Q: The target is the regulatory protein MarR from Leptonema illini: MSDDRFFLLCINHNLKRTARATTQAFDTALRPHGLRIGQFNALAALRQLGDLTLKEMGEFLGLDRTTLLRSIEPLTERGLIEREKEGRRVILRMTPEGRNLFRKTFPVWRQTQEAMLDAFGRERWEAMKRDCHDLERIAQETK

The starting design is a 92-residue minibinder: SPLDDVVELLQEQLDDLIARGAPEAAAEALAYEVATYEKLFRSKGERLLARALGPDELTEADKRRVDELLERKFGGLKREVAAYIEELRRAQ

Backbone model:
Amino acid sequence: MSDDRFFLLCINHNLKRTARATTQAFDTALRPHGLRIGQFNALAALRQLGDLTLKEMGEFLGLDRTTLLRSIEPLTERGLIEREKEGRRVILRMTPEGRNLFRKTFPVWRQTQEAMLDAFGRERWEAMKRDCHDLERIAQETK
Amino acid sequence: SPLDDVVELLQEQLDDLIARGAPEAAAEALAYEVATYEKLFRSKGERLLARALGPDELTEADKRRVDELLERKFGGLKREVAAYIEELRRAQ
């Protein structure tokens, strides 16, 4: 592999630019409600899956512990999520205020999501999801 | 319950894929997603059973109880997704 083609070829570089661009699109849409997409995702996980341990949420969202804690700390400070210690585990729960904010912001997320899907293509996105899942598995197996 | 709600959602996604004649890639993505949700609810189920047992360790019999719940909730869906993928592959 040629050194002068690093950024053209690097799997990690190309995926990070795409993730950053989509993150910025959702963050811009959610900004009037004081949310970033990572915080919205945490609320969505609790809304869909019920109460989760910190580990369960991290595994579901694909975040390490440190990144997850930093992402949800503002939610805890705003009273949108509660932390409860259960033995050695931390349980995360959505509060009524968190549920209310999620209900208000879900249409904002949906509009942003649908706009990108309309432009990109639903079947094209479904194929890309399959490829992302495959690459994630391959990356986890690489030592 | 969140478990029943997720199973219903995933079933609706499969039904939609079949109705649209969606390509194999979409069905494969759904299979991965079903496995991801099942893994989460296995973790939750084992945690809740361990809490009910107190300090005692989960036995293999206890883990089989969680497996039986997951089979009741996800087993049919997993088989339907797999069957649809096989149908698509045979049609190529």
């Amino acid at each position: 592999m040629s050194d002068d083609r690093f950024f053209l070829l690097c799997i990690n570089h190309n995926l990070k630019r795409t993730a950053r661009a989509t993150t910025q699109a959702f963050d811009t849409a959610l900004r009037p409600h004081g949310l970033r997409i990572g915080q919205f995702n945490a609320l969505a996980a609790l809304r869909q899956l019920g109460d989760l341990t910190l580990k369960e949420m991290g595994e579901f969202l694909g975040l390490d512990r440190t990144t997850l804690l930093r992402s949800i700390e503002p939610l805890t400070e705003r009273g949108l999520i509660e932390r409860e210690k259960e033995g050695r585990r931390v349980i995360l729960r959505m509060t009524p205020e968190g549920r209310n904010l999620f209900r208000k912001t879900f249409p904002v997320w949906r509009q942003t999501q649908e706009a990108m899907l309309d432009a990109f293509g639903r079947e094209r996105w479904e194929a890309m999801k399959r490829d992302c899942h495959d690459l994630e598995r391959i990356a986890q197996e690489t030592k | 319950s969140p478990l029943d709600d997720v199973v219903e959602l995933l079933q609706e996604q499969l039904d939609d894929l079949i109705a649209r004649g969606a390509p194999e890639a979409a069905a494969e993505a759904l299979a991965y997603e079903v496995a991801t949700y099942e893994k989460l609810f296995r973790s939750k189920g084992e945690r809740l059973l361990a809490r009910a047992l107190g300090p005692d360790e989960l036995t293999e019999a206890d883990k089989r109880r969680v497996d039986e719940l997951l089979e009741r909730k996800f087993g049919g869906l997993k088989r339907e997704v797999a069957a649809y993928i096989e149908e698509l592959r045979r049609a190529q």

Where do they meet?

A: Mostly along the binder's second helix. Its early turns face a charged target helix bearing E126, K129 and R130, its middle covers the target's nonpolar L49, L52 and F60, and its far end reaches the target's strand residues E86 and R89. All structures and outcomes here are computed, with no experiment behind them.

Q: What does A25W do to the binder?

A: Predicted affinity decreases sharply. A25, early in helix 2, rests against the target's A127 and R130, and with tryptophan no reliable bound arrangement emerges. The large ring probably lacks room. The start remains the parent, meaning the best design so far, on which each new one is built.

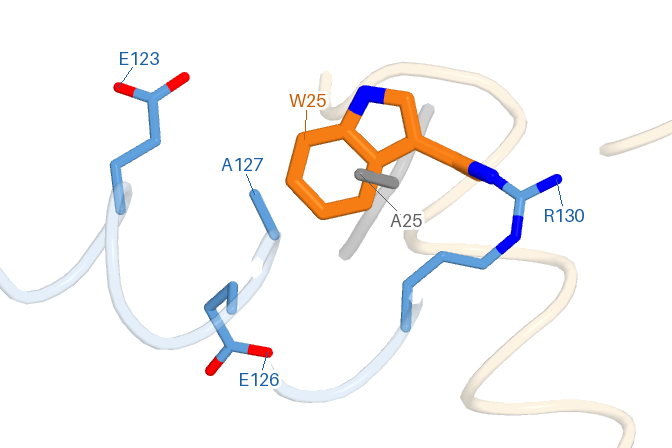
A25W near target E123, E126, A127 and R130, with the old side chain gray, the new one orange and target residues blue. Dashes in these pictures mark polar contacts in a single prediction; the text goes by what most predictions agree on, which may be fewer bonds.

Q: And R47Y, toward the other end of that helix?

A: This design comes out far behind in the prediction. R47 lies against target T53 and R89 and forms a salt bridge with E56, whereas the tyrosine design cannot be placed with confidence. A neutral ring cannot replace that charge pair, which may be the cause.

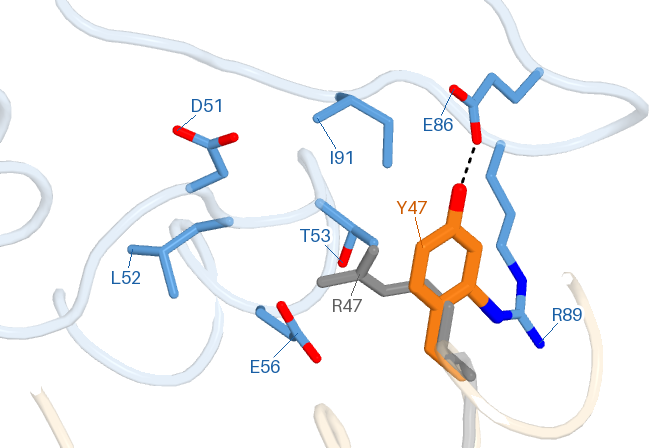
R47Y among target residues including T53, E56, E86 and R89.

Q: What about E33K with R47K?

A: Predicted binding is much weaker, with no dependable pose. Binder E33 pairs with target K129 and hydrogen-bonds to H133, so lysine there could bring repulsion. K47 keeps the charge suited to target E56 but lacks arginine's broad, hydrogen-bonding tip. Either swap could be responsible.

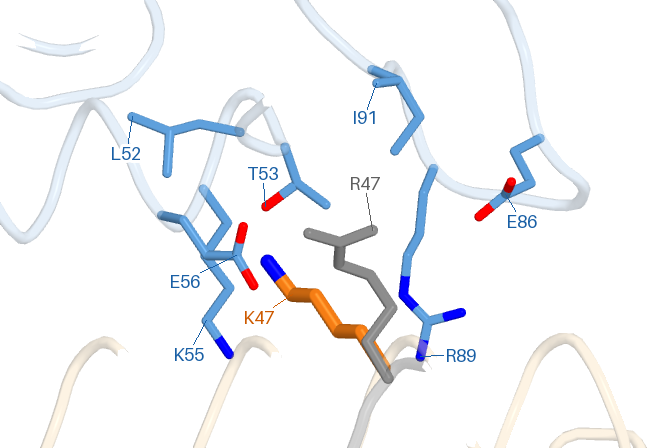
R47K laid onto the parent's pose, near target T53, E56, E86 and R89.

Q: How does E33D with R51K fare?

A: It comes out ahead in the prediction and becomes the parent. Both helix 2 swaps keep their charge on a shorter side chain. D33 retains the salt bridge to target K129 without the hydrogen bond to H133, while K51 retains the bridge to target E86 and also nestles against it. Binder Y32 loses its hydrogen bond to target E136. The charge pairs may fit better, though neither swap can be credited alone.

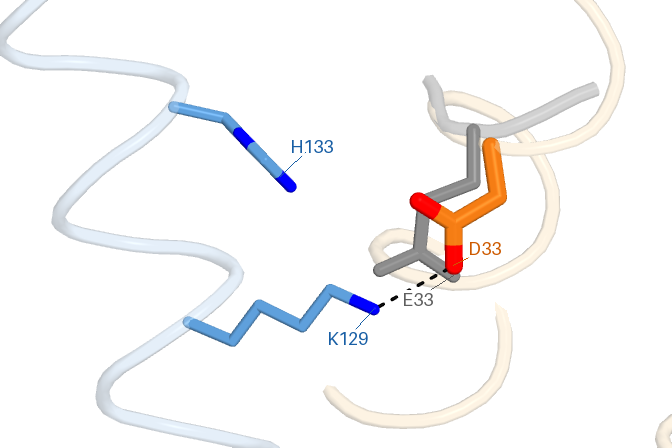
E33D beside target K129 and H133.

Q: What happens with D16Q and A25E?

A: Predicted affinity decreases. In helix 1, D16 has a salt bridge to target R122, and glutamine holds no lasting contact. E25 keeps alanine's contact with target A127 and adds a salt bridge to R130. The lost bridge or the extra bulk at 25 may outweigh that gain.

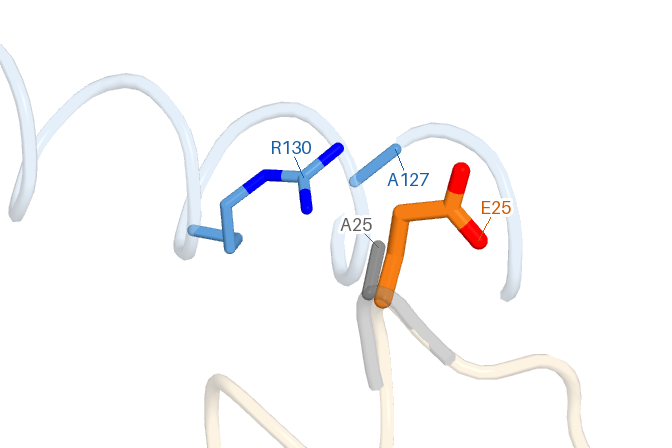
A25E beside target A127 and R130.

Q: And L40Q, in the middle of helix 2?

A: The swap is predicted to be severely damaging. Leucine sits against target L49, L52 and E56. Glutamine keeps L49 and reaches F60 but leaves the other two. A polar amide is probably a poor cover for this largely greasy patch.

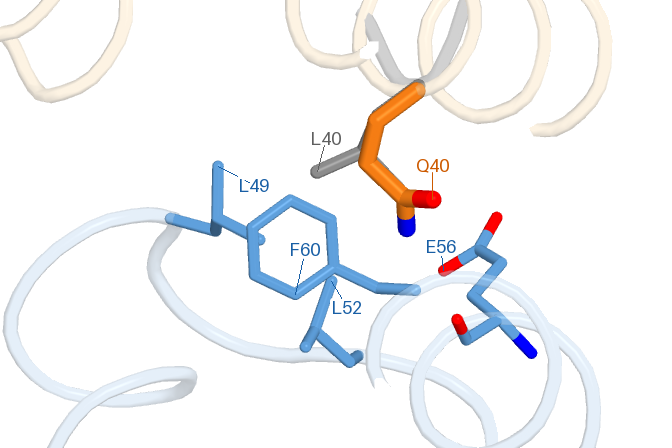
L40Q among target L49, L52, E56 and F60.

Q: What does R20W do in helix 1?

A: Predicted binding is weaker. R20 bridges to target E123 and E126, although it also lies against the like-charged R122. Tryptophan instead meets target Q48, F102 and F106 in a shifted pose, where binder V6 loses target Q48 and binder A29 loses target K129 and R130. Arginine's bridges may help hold the binder in register.

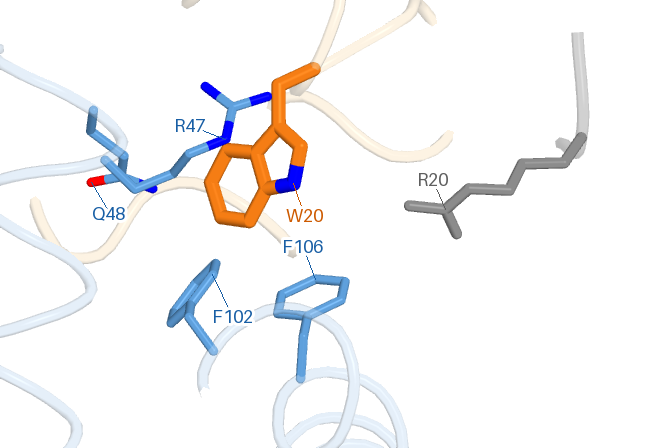
R20W with the old binder laid onto the new pose, near target R47, Q48, F102 and F106.

Q: How about D33Q together with K44N?

A: Predicted affinity decreases steeply, and no trustworthy pose remains. In the parent, D33 pairs with target K129, while K44 touches target L52 and hydrogen-bonds to the backbone of L49 and D51. Glutamine lacks the charge and asparagine may lack the reach, but their effects cannot be separated.

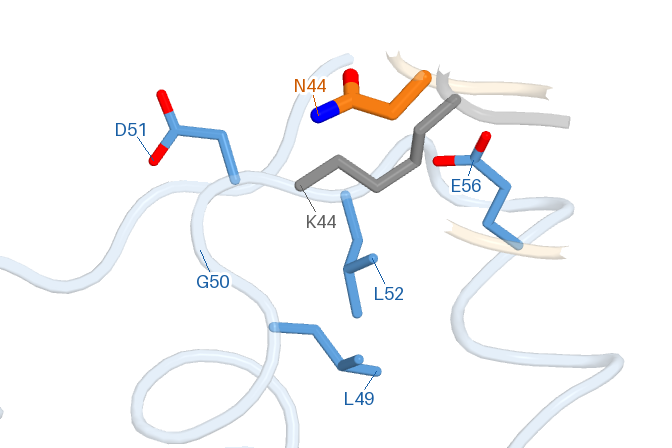
K44N near target L49, G50, D51, L52 and E56.

Q: And A26N with K44R?

A: The design falls far behind in the prediction, with its placement uncertain. Binder A26 sits against target E126, where asparagine might be crowded. Arginine keeps K44's charge, but its wider tip might not suit the target backbone at L49 and D51. Neither swap appears alone, so both explanations stay open.

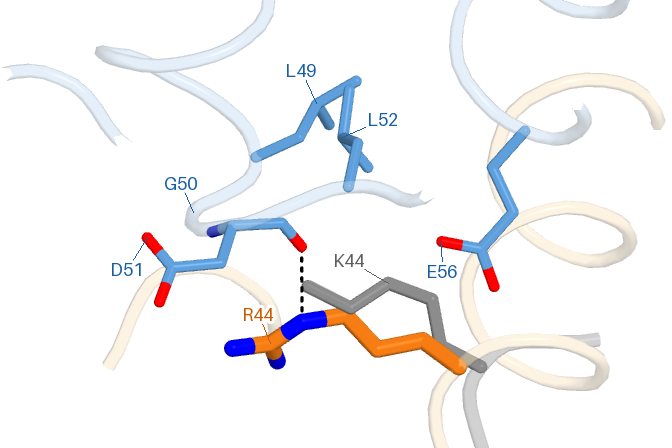
K44R near target L49, G50, D51, L52 and E56.

Q: What comes of A25Y?

A: It is predicted to be damaging. Alanine touches target A127 in this parent, and tyrosine adds E126, R130 and a hydrogen bond to the backbone of E123. Binder Y32 regains its bond to target E136, while binder P23 loses target E123. The added contacts do not explain the result, but alongside the tryptophan and glutamate designs it suggests that position 25 prefers something small.

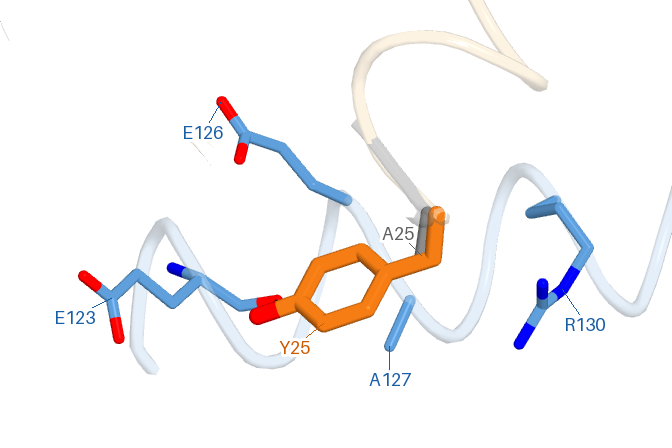
A25Y among target E123, E126, A127 and R130.

Q: And L40N?

A: Binding is weaker in the prediction. Asparagine hydrogen-bonds to the backbone of target E56 and touches F60, giving up leucine's packing against L49, L52 and E56. Binder A29 also loses target R130. As with glutamine, the likely cost is lost nonpolar cover.

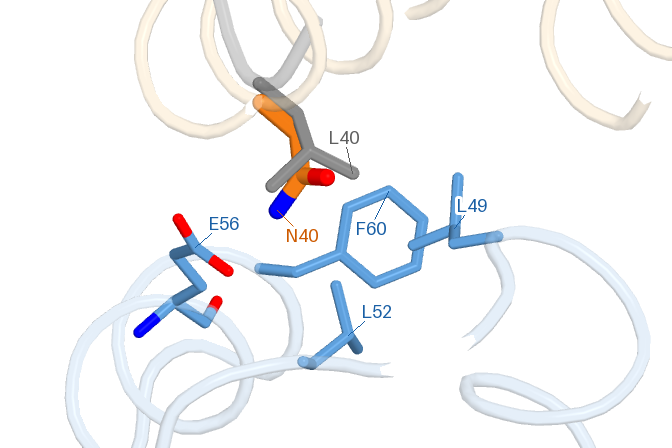
L40N among target L49, L52, E56 and F60.

Q: What about T36K, one turn earlier?

A: Predicted affinity increases, and this design becomes the parent. Lysine keeps threonine's contact with target F60 and adds a hydrogen bond to its backbone. Binder L40 now touches F60 too, and binder S43 settles against target E56. Lysine's long carbon chain and terminal amine plausibly let it pack and bond at once. Binder R20 also ends its close approach to target R122, though that happens in several losing designs too.

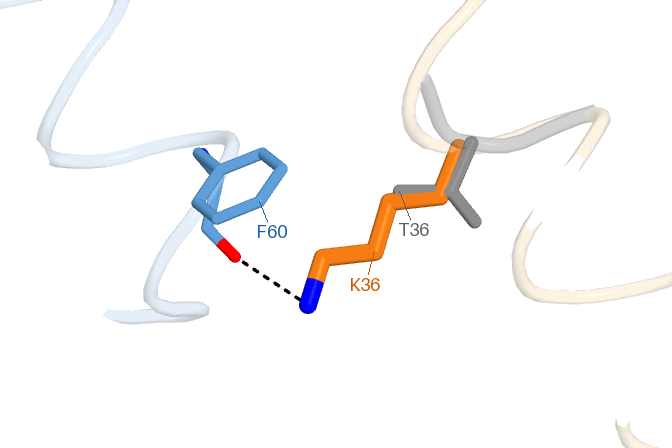
T36K beside target F60.

Q: How do L17N and E28R do together?

A: They come out behind in the prediction. L17, in helix 1, only grazes target E126, and asparagine makes no persistent contact. In helix 2, R28 touches target R130 but loses E28's salt bridge to it. Binder R20 loses its bridge to target E123, and binder A29 its contact with target R130. Charge reversal is a plausible cause, though L17N may contribute.

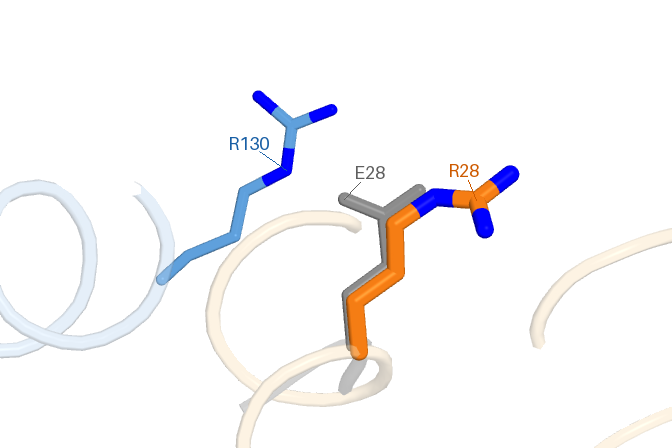
E28R beside target R130.

Q: And A29W?

A: Predicted binding is far weaker. Alanine tucks against target K129 and R130 from helix 2, whereas tryptophan lies on K129 and H133. The salt bridges from binder R20 to target E126 and from binder D33 to target K129 disappear, suggesting that the ring wedges the helices apart.

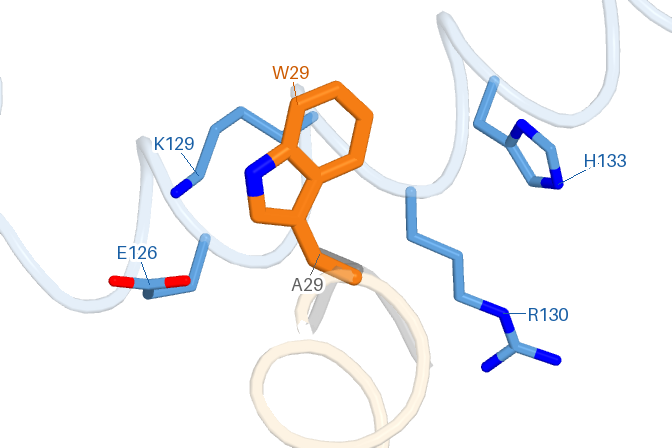
A29W among target E126, K129, R130 and H133.

Q: What does P55V do, in a binder loop?

A: It is predicted to be advantageous and is carried into the parent. Neither proline nor valine stays in touch with the target, and binder S43 loses its packing against target E56. The contacts do not explain this gain.

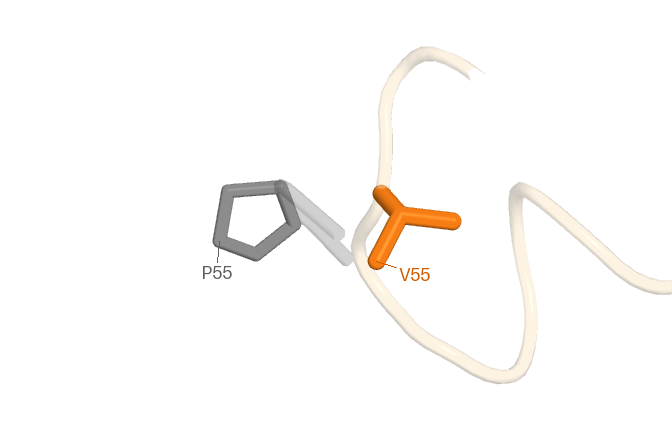
P55V, with no target residue close enough to be drawn.

Q: How about A29E?

A: Predicted affinity decreases. Glutamate keeps alanine's contacts with target K129 and R130 and adds packing and a hydrogen bond to H133. However, binder A25 and A26 lose target A127 and E126 respectively, and binder R20 loses its bridge to target E123. As with tryptophan, a larger side chain seems to gain contacts at its neighbours' expense.

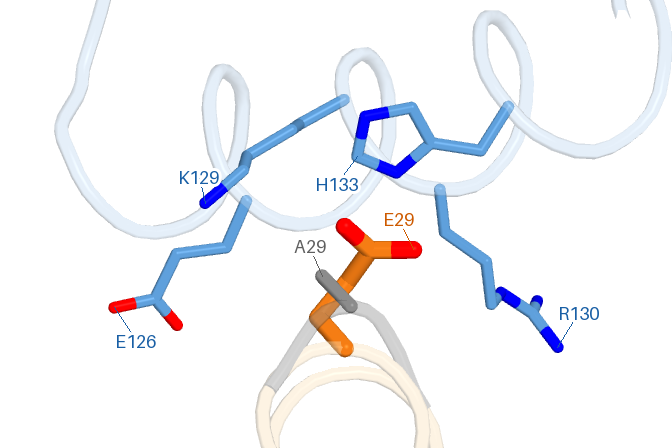
A29E among target E126, K129, R130 and H133.

Q: Which design is best overall?

A: The one carrying E33D, T36K, R51K and P55V, which comes out far ahead of the start in the prediction and has a confidently modelled interface. Its sequence is: SPLDDVVELLQEQLDDLIARGAPEAAAEALAYDVAKYEKLFRSKGERLLAKALGVDELTEADKRRVDELLERKFGGLKREVAAYIEELRRAQ

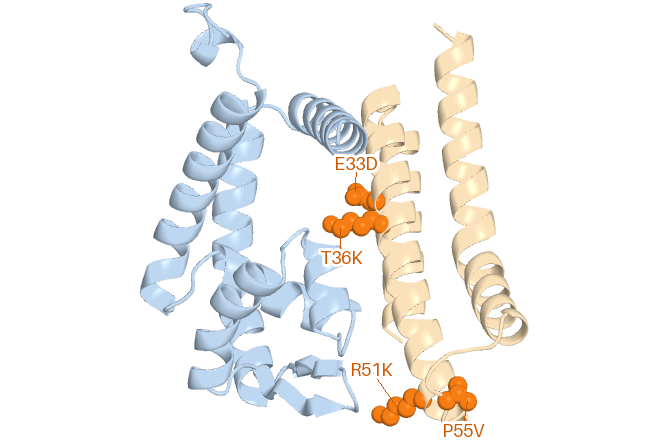
The whole final complex, with the target pale blue, the binder pale orange and side chains that differ from the start as orange spheres.

Q: So what does this target want from a binder?

A: The predictions favor a helix with a nonpolar centre, where binder Y37, L40 and F41 together cover target L49, L52 and F60. Lysines at 36 and 44 flank that centre and reach the target's backbone.

Farther out, they favor complementary charges: binder E28 and D33 opposite target R130 and K129, binder R20 opposite target E123 and E126, and binder R47 and K51 opposite target E56 and E86. D33 and K51 are supported only as a pair, and valine at 55 helps for no evident reason.

Against the target's charged helix, they favor alanine at 25 and 29, and possibly at 26. They argue against larger side chains there, polar amides at 40, and aromatic rings in place of the arginines at 20 and 47, even when such swaps bring new contacts.